# Antibody mutations at the interface with a helix-turn-helix regulator

The target is a helix-turn-helix transcriptional regulator from Paenibacillaceae.

Target sequence: MEKVNIETNFERLAEKHRLTQREKEILSYWMRDYDYKHIGILLGISHHTVKVHISRINLKLQVNSKASLILKLISA

Starting antibody Fv, with heavy chain (HC) and light chain (LC) each numbered sequentially: VH: EVQLVESGGGLVQPGGSLRLSCATSGYTSIFNFFHWMRQAPGKGLEWVAGINLLTLSTSHNQRFMDRFTISVDKSTSTAYMQMNSLRAEDTAVYYCARDNVGLFSKRMFALAVWGQGTLVTVSS VL: DIQMTQSPSSLSASVGDRVTITCRASQDVSKFVNWYQQKPGKAPKLLIYYTDNLESGVPSRFSGSGSGTDYTLTISSLQPEDFATYYCQQLYSTLLTFGQGTKVEIK

Backbone model:
């Protein structure tokens, strides 16, 4: 059974798709199932801004759901 | 197993400076946070500062008015805290601690790994 | 800053007693509360994370509960080795805060 190395996949995808530092930070919380409001509190920004960042992350990573995002991180 | 070892404590005069080190042995994840806490003799735990290893962004307890700054050297897996303008009330045992984050869990900031502490004494 | 207010500040109890320690946050922390045990001369030890998850190696007599602003640590049957100071800690923000601590003494 293959071991999944999520850290390596995270770094590789972030580099390949040129995620900004803020996008990396948001992705790290989003994949842990923090909601928009809580991510906004952690980063000191509005939850509307968080939604915009998540939309841009989804576009860059060519995914359209949290499930497909997580599958991409697992399988990358 | 992961271990944290603090060093750099000691006796210093008021107004002086110290740099504390927290060396990590064992695995460190890009998703980990390092934190410094302190505990004055007979008193409770107080959070001082934290650093996100992914982005190197920092957070600080405003009570210390930027006198203490946290940093990390990823290549040596060592966290630091620079302490300036020290006062007698800064006398405490200083602990470094790290979360032991698992993917898909809310263990972030759950301080599962602590060092043994390093004593800082500020006296005239 | 999110303040964490613990009560009581100290208590005395007998072996076998049920002990309850409470922690109130100054705002809703959405279950992002941890509990630590500290024995004299030692570093704190994580007991419970995210309100009610028991850390590996922690005896099952320890449990946590709560939501919103009110959180509780319970020791179902106090043992002599449970003599210690207990701290709650919020992690809802990156500005971590601890409660003032509760010293548990064995009668």
């Amino acid at each position: 059974m293959e071991k999944v190395n999520i850290e390596t996949n995270f770094e590789r995808l972030a580099e390949k798709h040129r995620l900004t530092q803020r996008e990396k930070e948001i992705l790290s919380y989003w994949m842990r199932d923090y909601d928009y409001k809580h991510i906004g509190i952690l980063l000191g920004i509005s939850h509307h801004t968080v939604k915009v960042h998540i939309s841009r992350i989804n576009l860059k990573l060519q995914v359209n759901s949290k499930a497909s995002l997580i599958l991409k991180l697992i399988s990358a | 197993e992961v271990q944290l070892v603090e060093s750099g404590g000691g006796l210093v005069q008021p107004g002086g400076s110290l740099r504390l080190s927290c060396a990590t042995s064992g695995y460190t994840s890009i998703f980990n946070f390092f934190h410094w806490m302190r505990q004055a003799p007979g008193k409770g735990l107080e959070w001082v500062a934290g650093i996100n290893l992914l982005t190197l962004s920092t957070s600080h307890n405003q009570r210390f008015m930027d006198r203490f700054t946290i940093s990390v050297d990823k290549s040596t897996s060592t966290a630091y805290m620079q302490m300036n303008s020290l006062r007698a009330e800064d006398t405490a045992v200083y602990y470094c601690a790290r979360d032991n984050v698992g993917l898909f869990s809310k263990r972030m900031f759950a301080l599962a790994v602590w060092g043994q502490g390093t004593l800082v004494t500020v006296s005239s | 800053d999110i303040q964490m207010t613990q009560s009581p500040s100290s208590l005395s109890a007998s072996v076998g007693d049920r002990v309850t320690i409470t922690c109130r946050a100054s705002q809703d922390v959405s279950k992002f509360v941890n509990w630590y045990q500290q024995k004299p001369g030692k570093a704190p030890k994580l007991l419970i994370y995210y309100t009610d998850n028991l850390e590996s190696g922690v005896p099952s007599r320890f449990s946590g509960s709560g939501s919103g602003t009110d959180y509780t640590l319970t020791i179902s049957s106090l043992q002599p080795e449970d003599f210690a100071t207990y701290y709650c800690q919020q992690l809802y923000s990156t500005l971590l805060t601890f409660g003032q601590g509760t010293k548990v003494e064995i009668k």

All structures and binding effects here are computed, and none has been tested experimentally.

## The heavy-chain loops

The model says that mutating HC Ala110 to Asn strengthens the interface. Neither side chain at this CDR-H3 position makes steady contact with the target, so the effect is probably indirect. HC Phe31 gains a backbone hydrogen bond to target Arg32, HC Phe33 meets target Tyr29, and HC Leu103 trades target Ile6 for Ser28. This candidate becomes the best design so far.

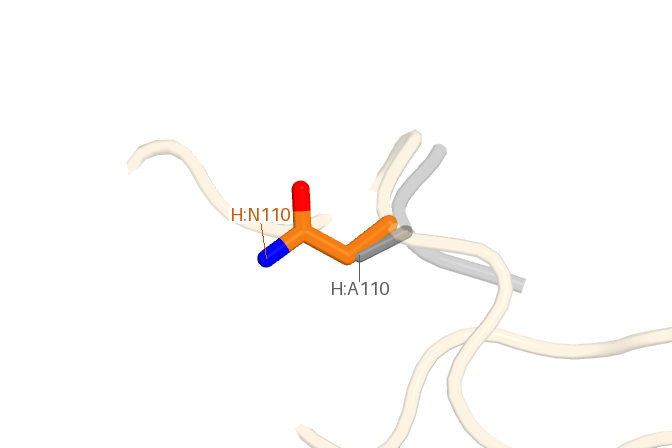
HC Ala110 to Asn, with the old side chain gray and the new one orange; target residues, blue in these close-ups, are too distant to appear. Each close-up shows one of several predicted models, with close polar atoms joined by dashes; some don't hold up in repeat predictions, and the text doesn't count them.

With HC Phe33 to Tyr and HC Ser57 to Ala, predicted engagement fades. The new hydroxyl in CDR-H1 hydrogen-bonds to target Tyr29, but alanine in CDR-H2 gives up the serine's bond to target Glu25. The exchange may be a poor one, although neither mutation is tested alone, and both are dropped.

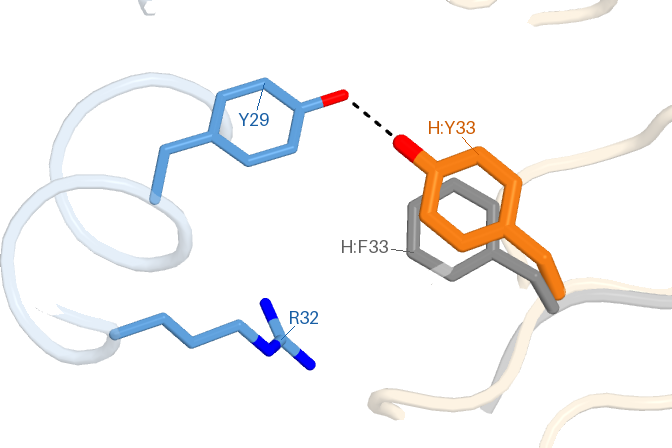
HC Phe33 to Tyr, beside target Tyr29 and Arg32.

For HC Val101 to Ala, computed binding improves. This CDR-H3 residue has no lasting target contact in either form, but nearby HC Leu103 now reaches target Ile6 and Phe10. A smaller side chain may let the loop settle against these nonpolar residues. The mutation is carried forward alongside HC Asn110.

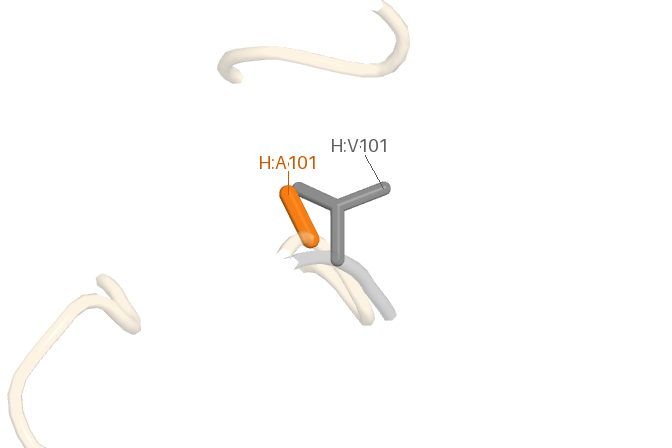
HC Val101 to Ala, with no target residue near enough to draw.

If HC Tyr27 to Phe and HC Phe104 to Asn are made together, predicted binding goes down. Position 27 in CDR-H1 loses its hydrogen bond to target Glu7. In CDR-H3, Phe104 lies against target Ile6, Met31, Ile70 and Ile74, a hydrophobic patch that the small, polar asparagine leaves uncovered. New contacts between HC Ser105 and target Tyr34 do not compensate, and the pair is set aside.

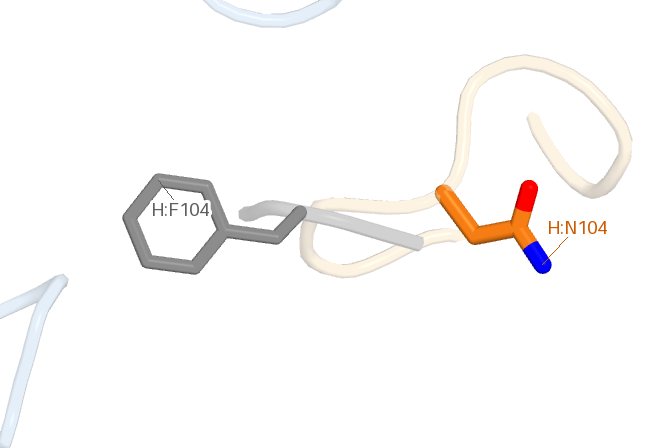
HC Phe104 to Asn, with the old binder overlaid on the new pose and no target residue in range.

## Around target Glu7 and the hydrophobic patch

The model indicates that HC Ile30 to Arg weakens the interface. Isoleucine in CDR-H1 rests against target Glu7 and Glu11. Arginine keeps the backbone hydrogen bond to Glu7 and forms a salt bridge with Glu11, but no longer fits closely against Glu7, while HC Phe104 loses target Ile70 and Ile74. The charge pair appears to be worth less than the lost packing, so isoleucine stays.

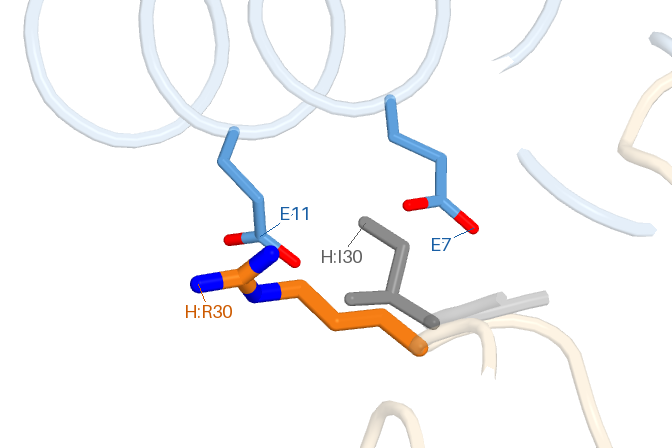
HC Ile30 to Arg, with target Glu7 and Glu11.

The HC Tyr27 to Met candidate's engagement likely remains steady. Methionine forfeits the hydrogen bond to target Glu7 and adds no stable contact, so that bond seems dispensable. This points to position 104 as the likelier cause of the earlier paired loss. The best design so far is unchanged.

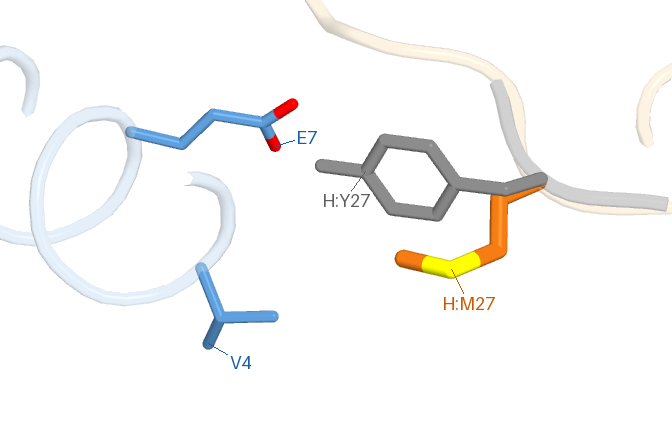
HC Tyr27 to Met, near target Val4 and Glu7.

In the case of HC Phe104 to Gly, predicted binding suffers severely. Glycine only grazes target Ile70, and the antibody shifts on the target. HC Asp99 gains a salt bridge to target Arg32, but HC Tyr27, Ser29 and Phe31 all lose their contacts with target Glu7. The aromatic ring, which is retained, appears to anchor the whole pose.

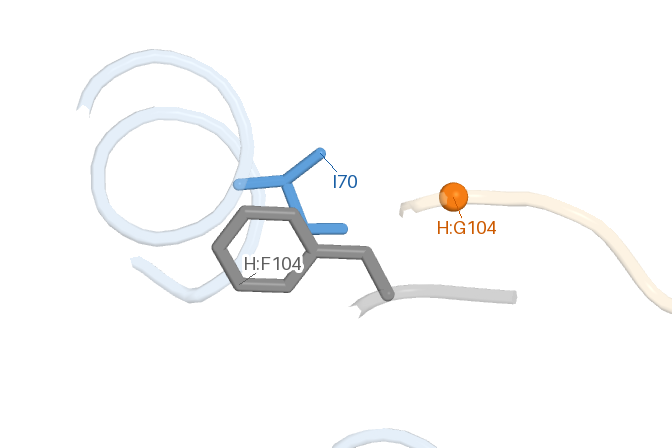
HC Phe104 to Gly, with target Ile70 and the old binder superimposed on the new pose.

## The wider heavy- and light-chain surface

If HC Met108 to Pro is combined with the reversion of HC Asn110 to Ala, computed binding drops sharply. Methionine in CDR-H3 lies along target Arg32 and Tyr34, whereas proline scarcely reaches Tyr34, and neighboring HC Phe109 loses target Leu42. Proline may distort the loop, but the candidate also undoes an earlier gain, so the blame cannot be divided. Neither mutation is kept.

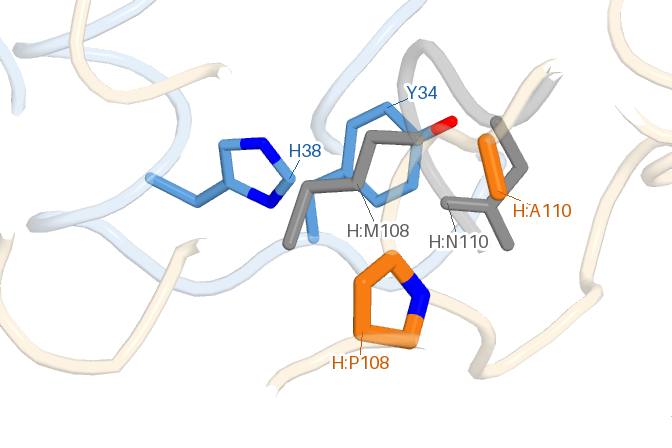
HC Met108 to Pro and HC Asn110 to Ala, with target Tyr34 and His38 and the old binder overlaid on the new pose.

According to the model, HC Ile30 to Leu with LC Ser93 to Pro greatly weakens the interface. Leucine preserves the contacts with target Glu7 and Glu11, and proline in CDR-L3 sits more firmly against target Ile41 than serine does. These local contacts do not explain the result. Farther away, HC Ser57 loses its bond to target Glu25 and HC Leu103 leaves target Phe10 and Ser28. Both mutations are discarded.

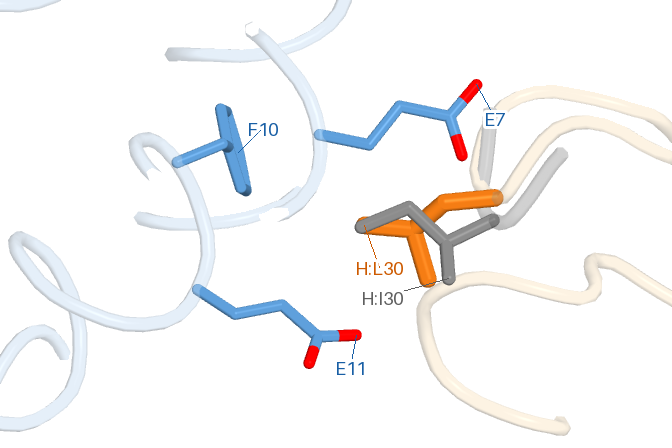
HC Ile30 to Leu, among target Glu7, Phe10 and Glu11.

With HC Leu54 to Arg, predicted engagement falls steeply. Leucine in CDR-H2 nestles against target Phe10 and Lys24, whereas the arginine candidate cannot be placed reliably. A long, positively charged side chain plausibly fits badly between an aromatic ring and a lysine. Leucine remains.

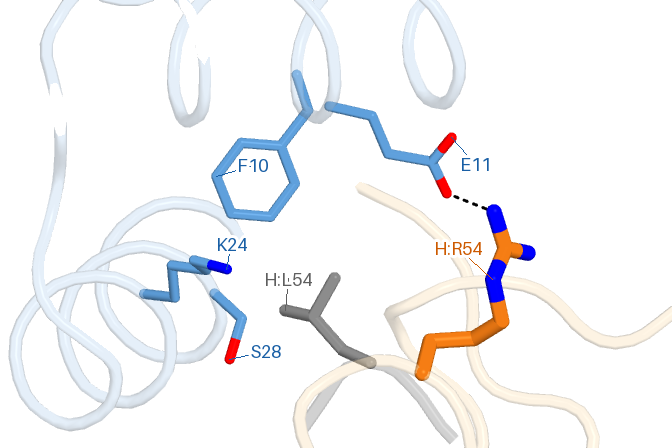
HC Leu54 to Arg, with target Phe10, Glu11, Lys24 and Ser28.

For LC Phe32 to Tyr together with LC Leu91 to Val, modeled binding improves. The CDR-L1 ring still meets target Tyr34 and His38, and position 91 in CDR-L3 has no steady target contact before or after. LC Thr94 gains a hydrogen bond to the backbone of target Leu42, suggesting a small loop adjustment that cannot be credited to either mutation alone. Both join the best design so far.

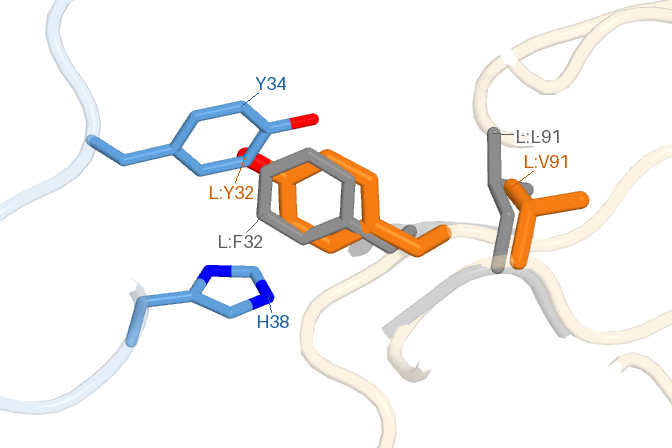
LC Phe32 to Tyr and LC Leu91 to Val, with target Tyr34 and His38.

## Around target Tyr29, Arg32 and Leu42

Making HC Lys106 to Val and LC Tyr92 to Phe lowers predicted binding. In CDR-L3, phenylalanine keeps the tyrosine's contacts with target His38 and Ile41. In CDR-H3, the short valine loses the lysine's contacts with target Arg32 and Tyr34. HC Ser105 also loses its backbone bond to Arg32, and HC Phe109 and LC Thr94 loosen their hold on target Leu42. The pair is not adopted.

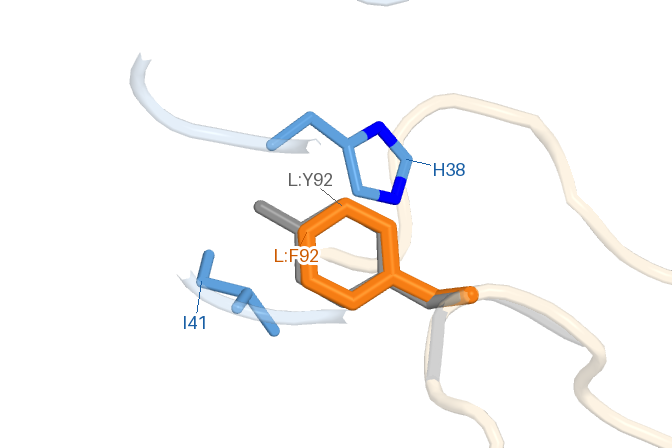
LC Tyr92 to Phe, beside target His38 and Ile41.

The model says HC Phe33 to Asp weakens the interface markedly. The phenylalanine only brushes target Tyr29, yet replacing it costs the contacts of HC Ser105 and Lys106 with target Arg32, and the backbone bond from HC Thr55 to target Gln21. The ring may support the surrounding loops in a way that a small, charged residue cannot. It stays in place.

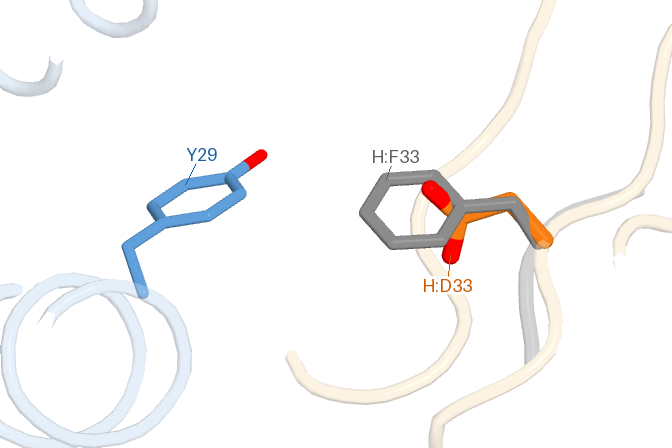
HC Phe33 to Asp, near target Tyr29.

The LC Thr94 to His candidate's engagement is expected to hold steady. Histidine in CDR-L3 reproduces both the packing against target Leu42 and the hydrogen bond to its backbone, although HC Gly102 loses a backbone bond to target Arg32. Either polar side chain seems to serve, and threonine is retained.

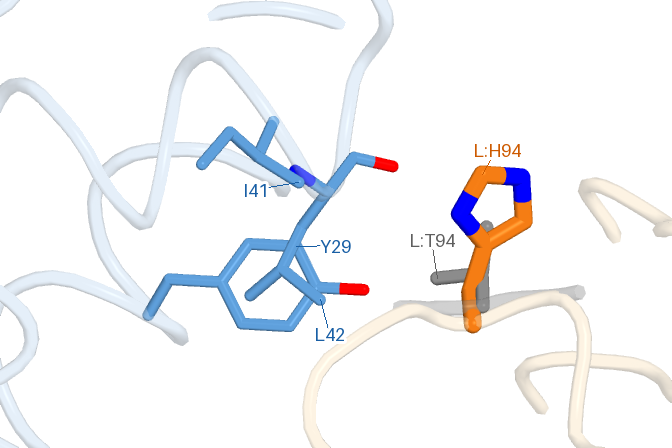
LC Thr94 to His, with target Tyr29, Ile41 and Leu42.

## CDR-H1 and the third loops

As for HC Tyr27 to Val, predicted binding is essentially unaffected. The hydrogen bond to target Glu7 again disappears, while HC Thr55 swaps its bond to target Gln21 for one to Glu25 and LC Thr94 loses its bond to target Leu42. The result agrees with the methionine candidate, and tyrosine stays.

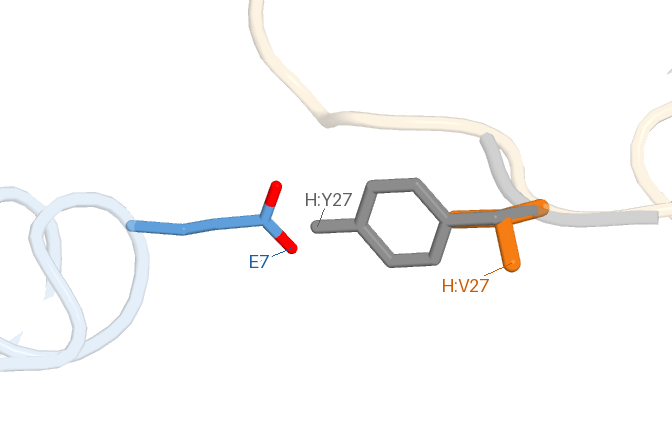
HC Tyr27 to Val, beside target Glu7.

If HC Phe31 to Val and HC Lys106 to Ile are introduced, computed binding goes down substantially. Phe31 in CDR-H1 spans target Ile6, Glu7 and Phe10 and bonds through its backbone to Arg32, whereas valine merely rests against Arg32. Isoleucine at 106 makes only glancing contact with target Arg32 and Asp33. Both branched side chains seem to lack the necessary reach, though their effects are not separated. Neither is carried forward.

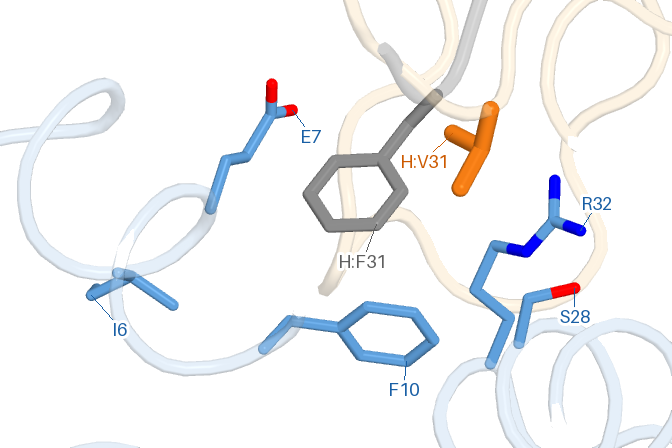
HC Phe31 to Val, with target Ile6, Glu7, Phe10, Ser28 and Arg32.

The model says LC Tyr92 to Phe on its own leaves the interface about as strong as before. The contacts with target His38 and Ile41 persist, including the backbone bond to His38, so the hydroxyl appears unnecessary. HC Thr55 and LC Thr94 lose hydrogen bonds without evident cost. This implicates HC Lys106 to Val in the earlier paired loss, and the best design so far stands.

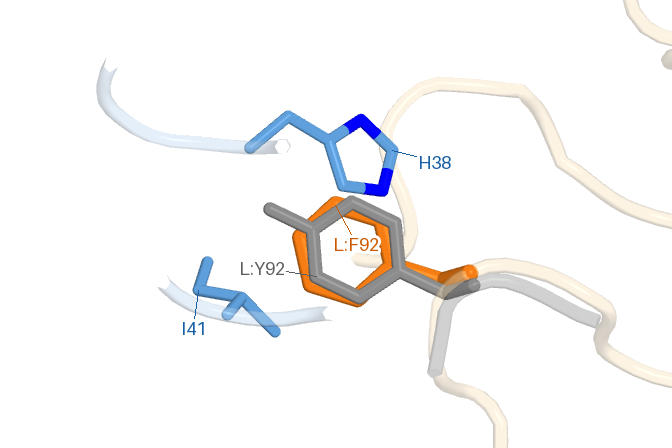
LC Tyr92 to Phe as a single mutation, with target His38 and Ile41.

## The final interface

The best design overall carries HC Val101 to Ala, HC Ala110 to Asn, LC Phe32 to Tyr and LC Leu91 to Val. It is predicted to bind far better than the starting antibody, with moderate confidence in the modeled interface.

Final sequences: VH: EVQLVESGGGLVQPGGSLRLSCATSGYTSIFNFFHWMRQAPGKGLEWVAGINLLTLSTSHNQRFMDRFTISVDKSTSTAYMQMNSLRAEDTAVYYCARDNAGLFSKRMFNLAVWGQGTLVTVSS VL: DIQMTQSPSSLSASVGDRVTITCRASQDVSKYVNWYQQKPGKAPKLLIYYTDNLESGVPSRFSGSGSGTDYTLTISSLQPEDFATYYCQQVYSTLLTFGQGTKVEIK

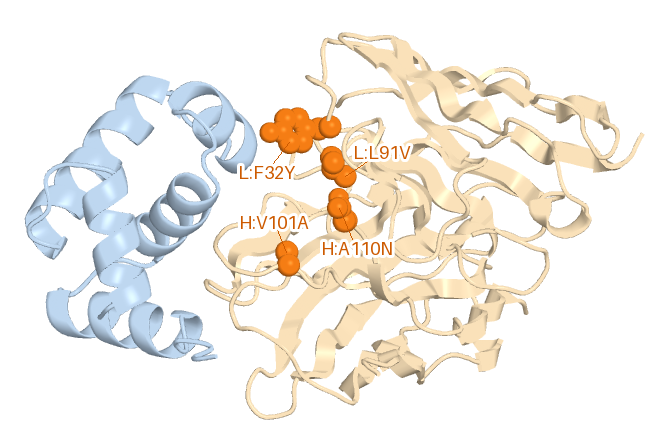
The final complex, with the target pale blue, the binder pale orange and the side chains that differ from the start as orange spheres.

The predictions favor a binder that covers this target's nonpolar surfaces. The clearest needs are a large hydrophobic side chain at HC 104, against target Ile6, Met31, Ile70 and Ile74, and a nonpolar one at HC 54, against target Phe10 and Lys24. HC Ile30, Phe31 and Leu103 extend this packing. Long side chains at HC 106 and 108 appear to suit target Arg32 and Tyr34, although that evidence comes from paired mutations. Aromatic rings at LC 32 and 92 flank target His38, and HC 33 favors its phenylalanine despite little direct contact.

HC 27 tolerates varied side chains, LC 92 accepts Tyr or Phe, and LC 94 accepts Thr or His. The predicted gains come from loop positions with no steady target contact, or from a pair that preserves an existing aromatic contact. The predictions argue against shrinking the hydrophobic anchors and against placing charge at HC 30, 33 or 54, even where a salt bridge can form.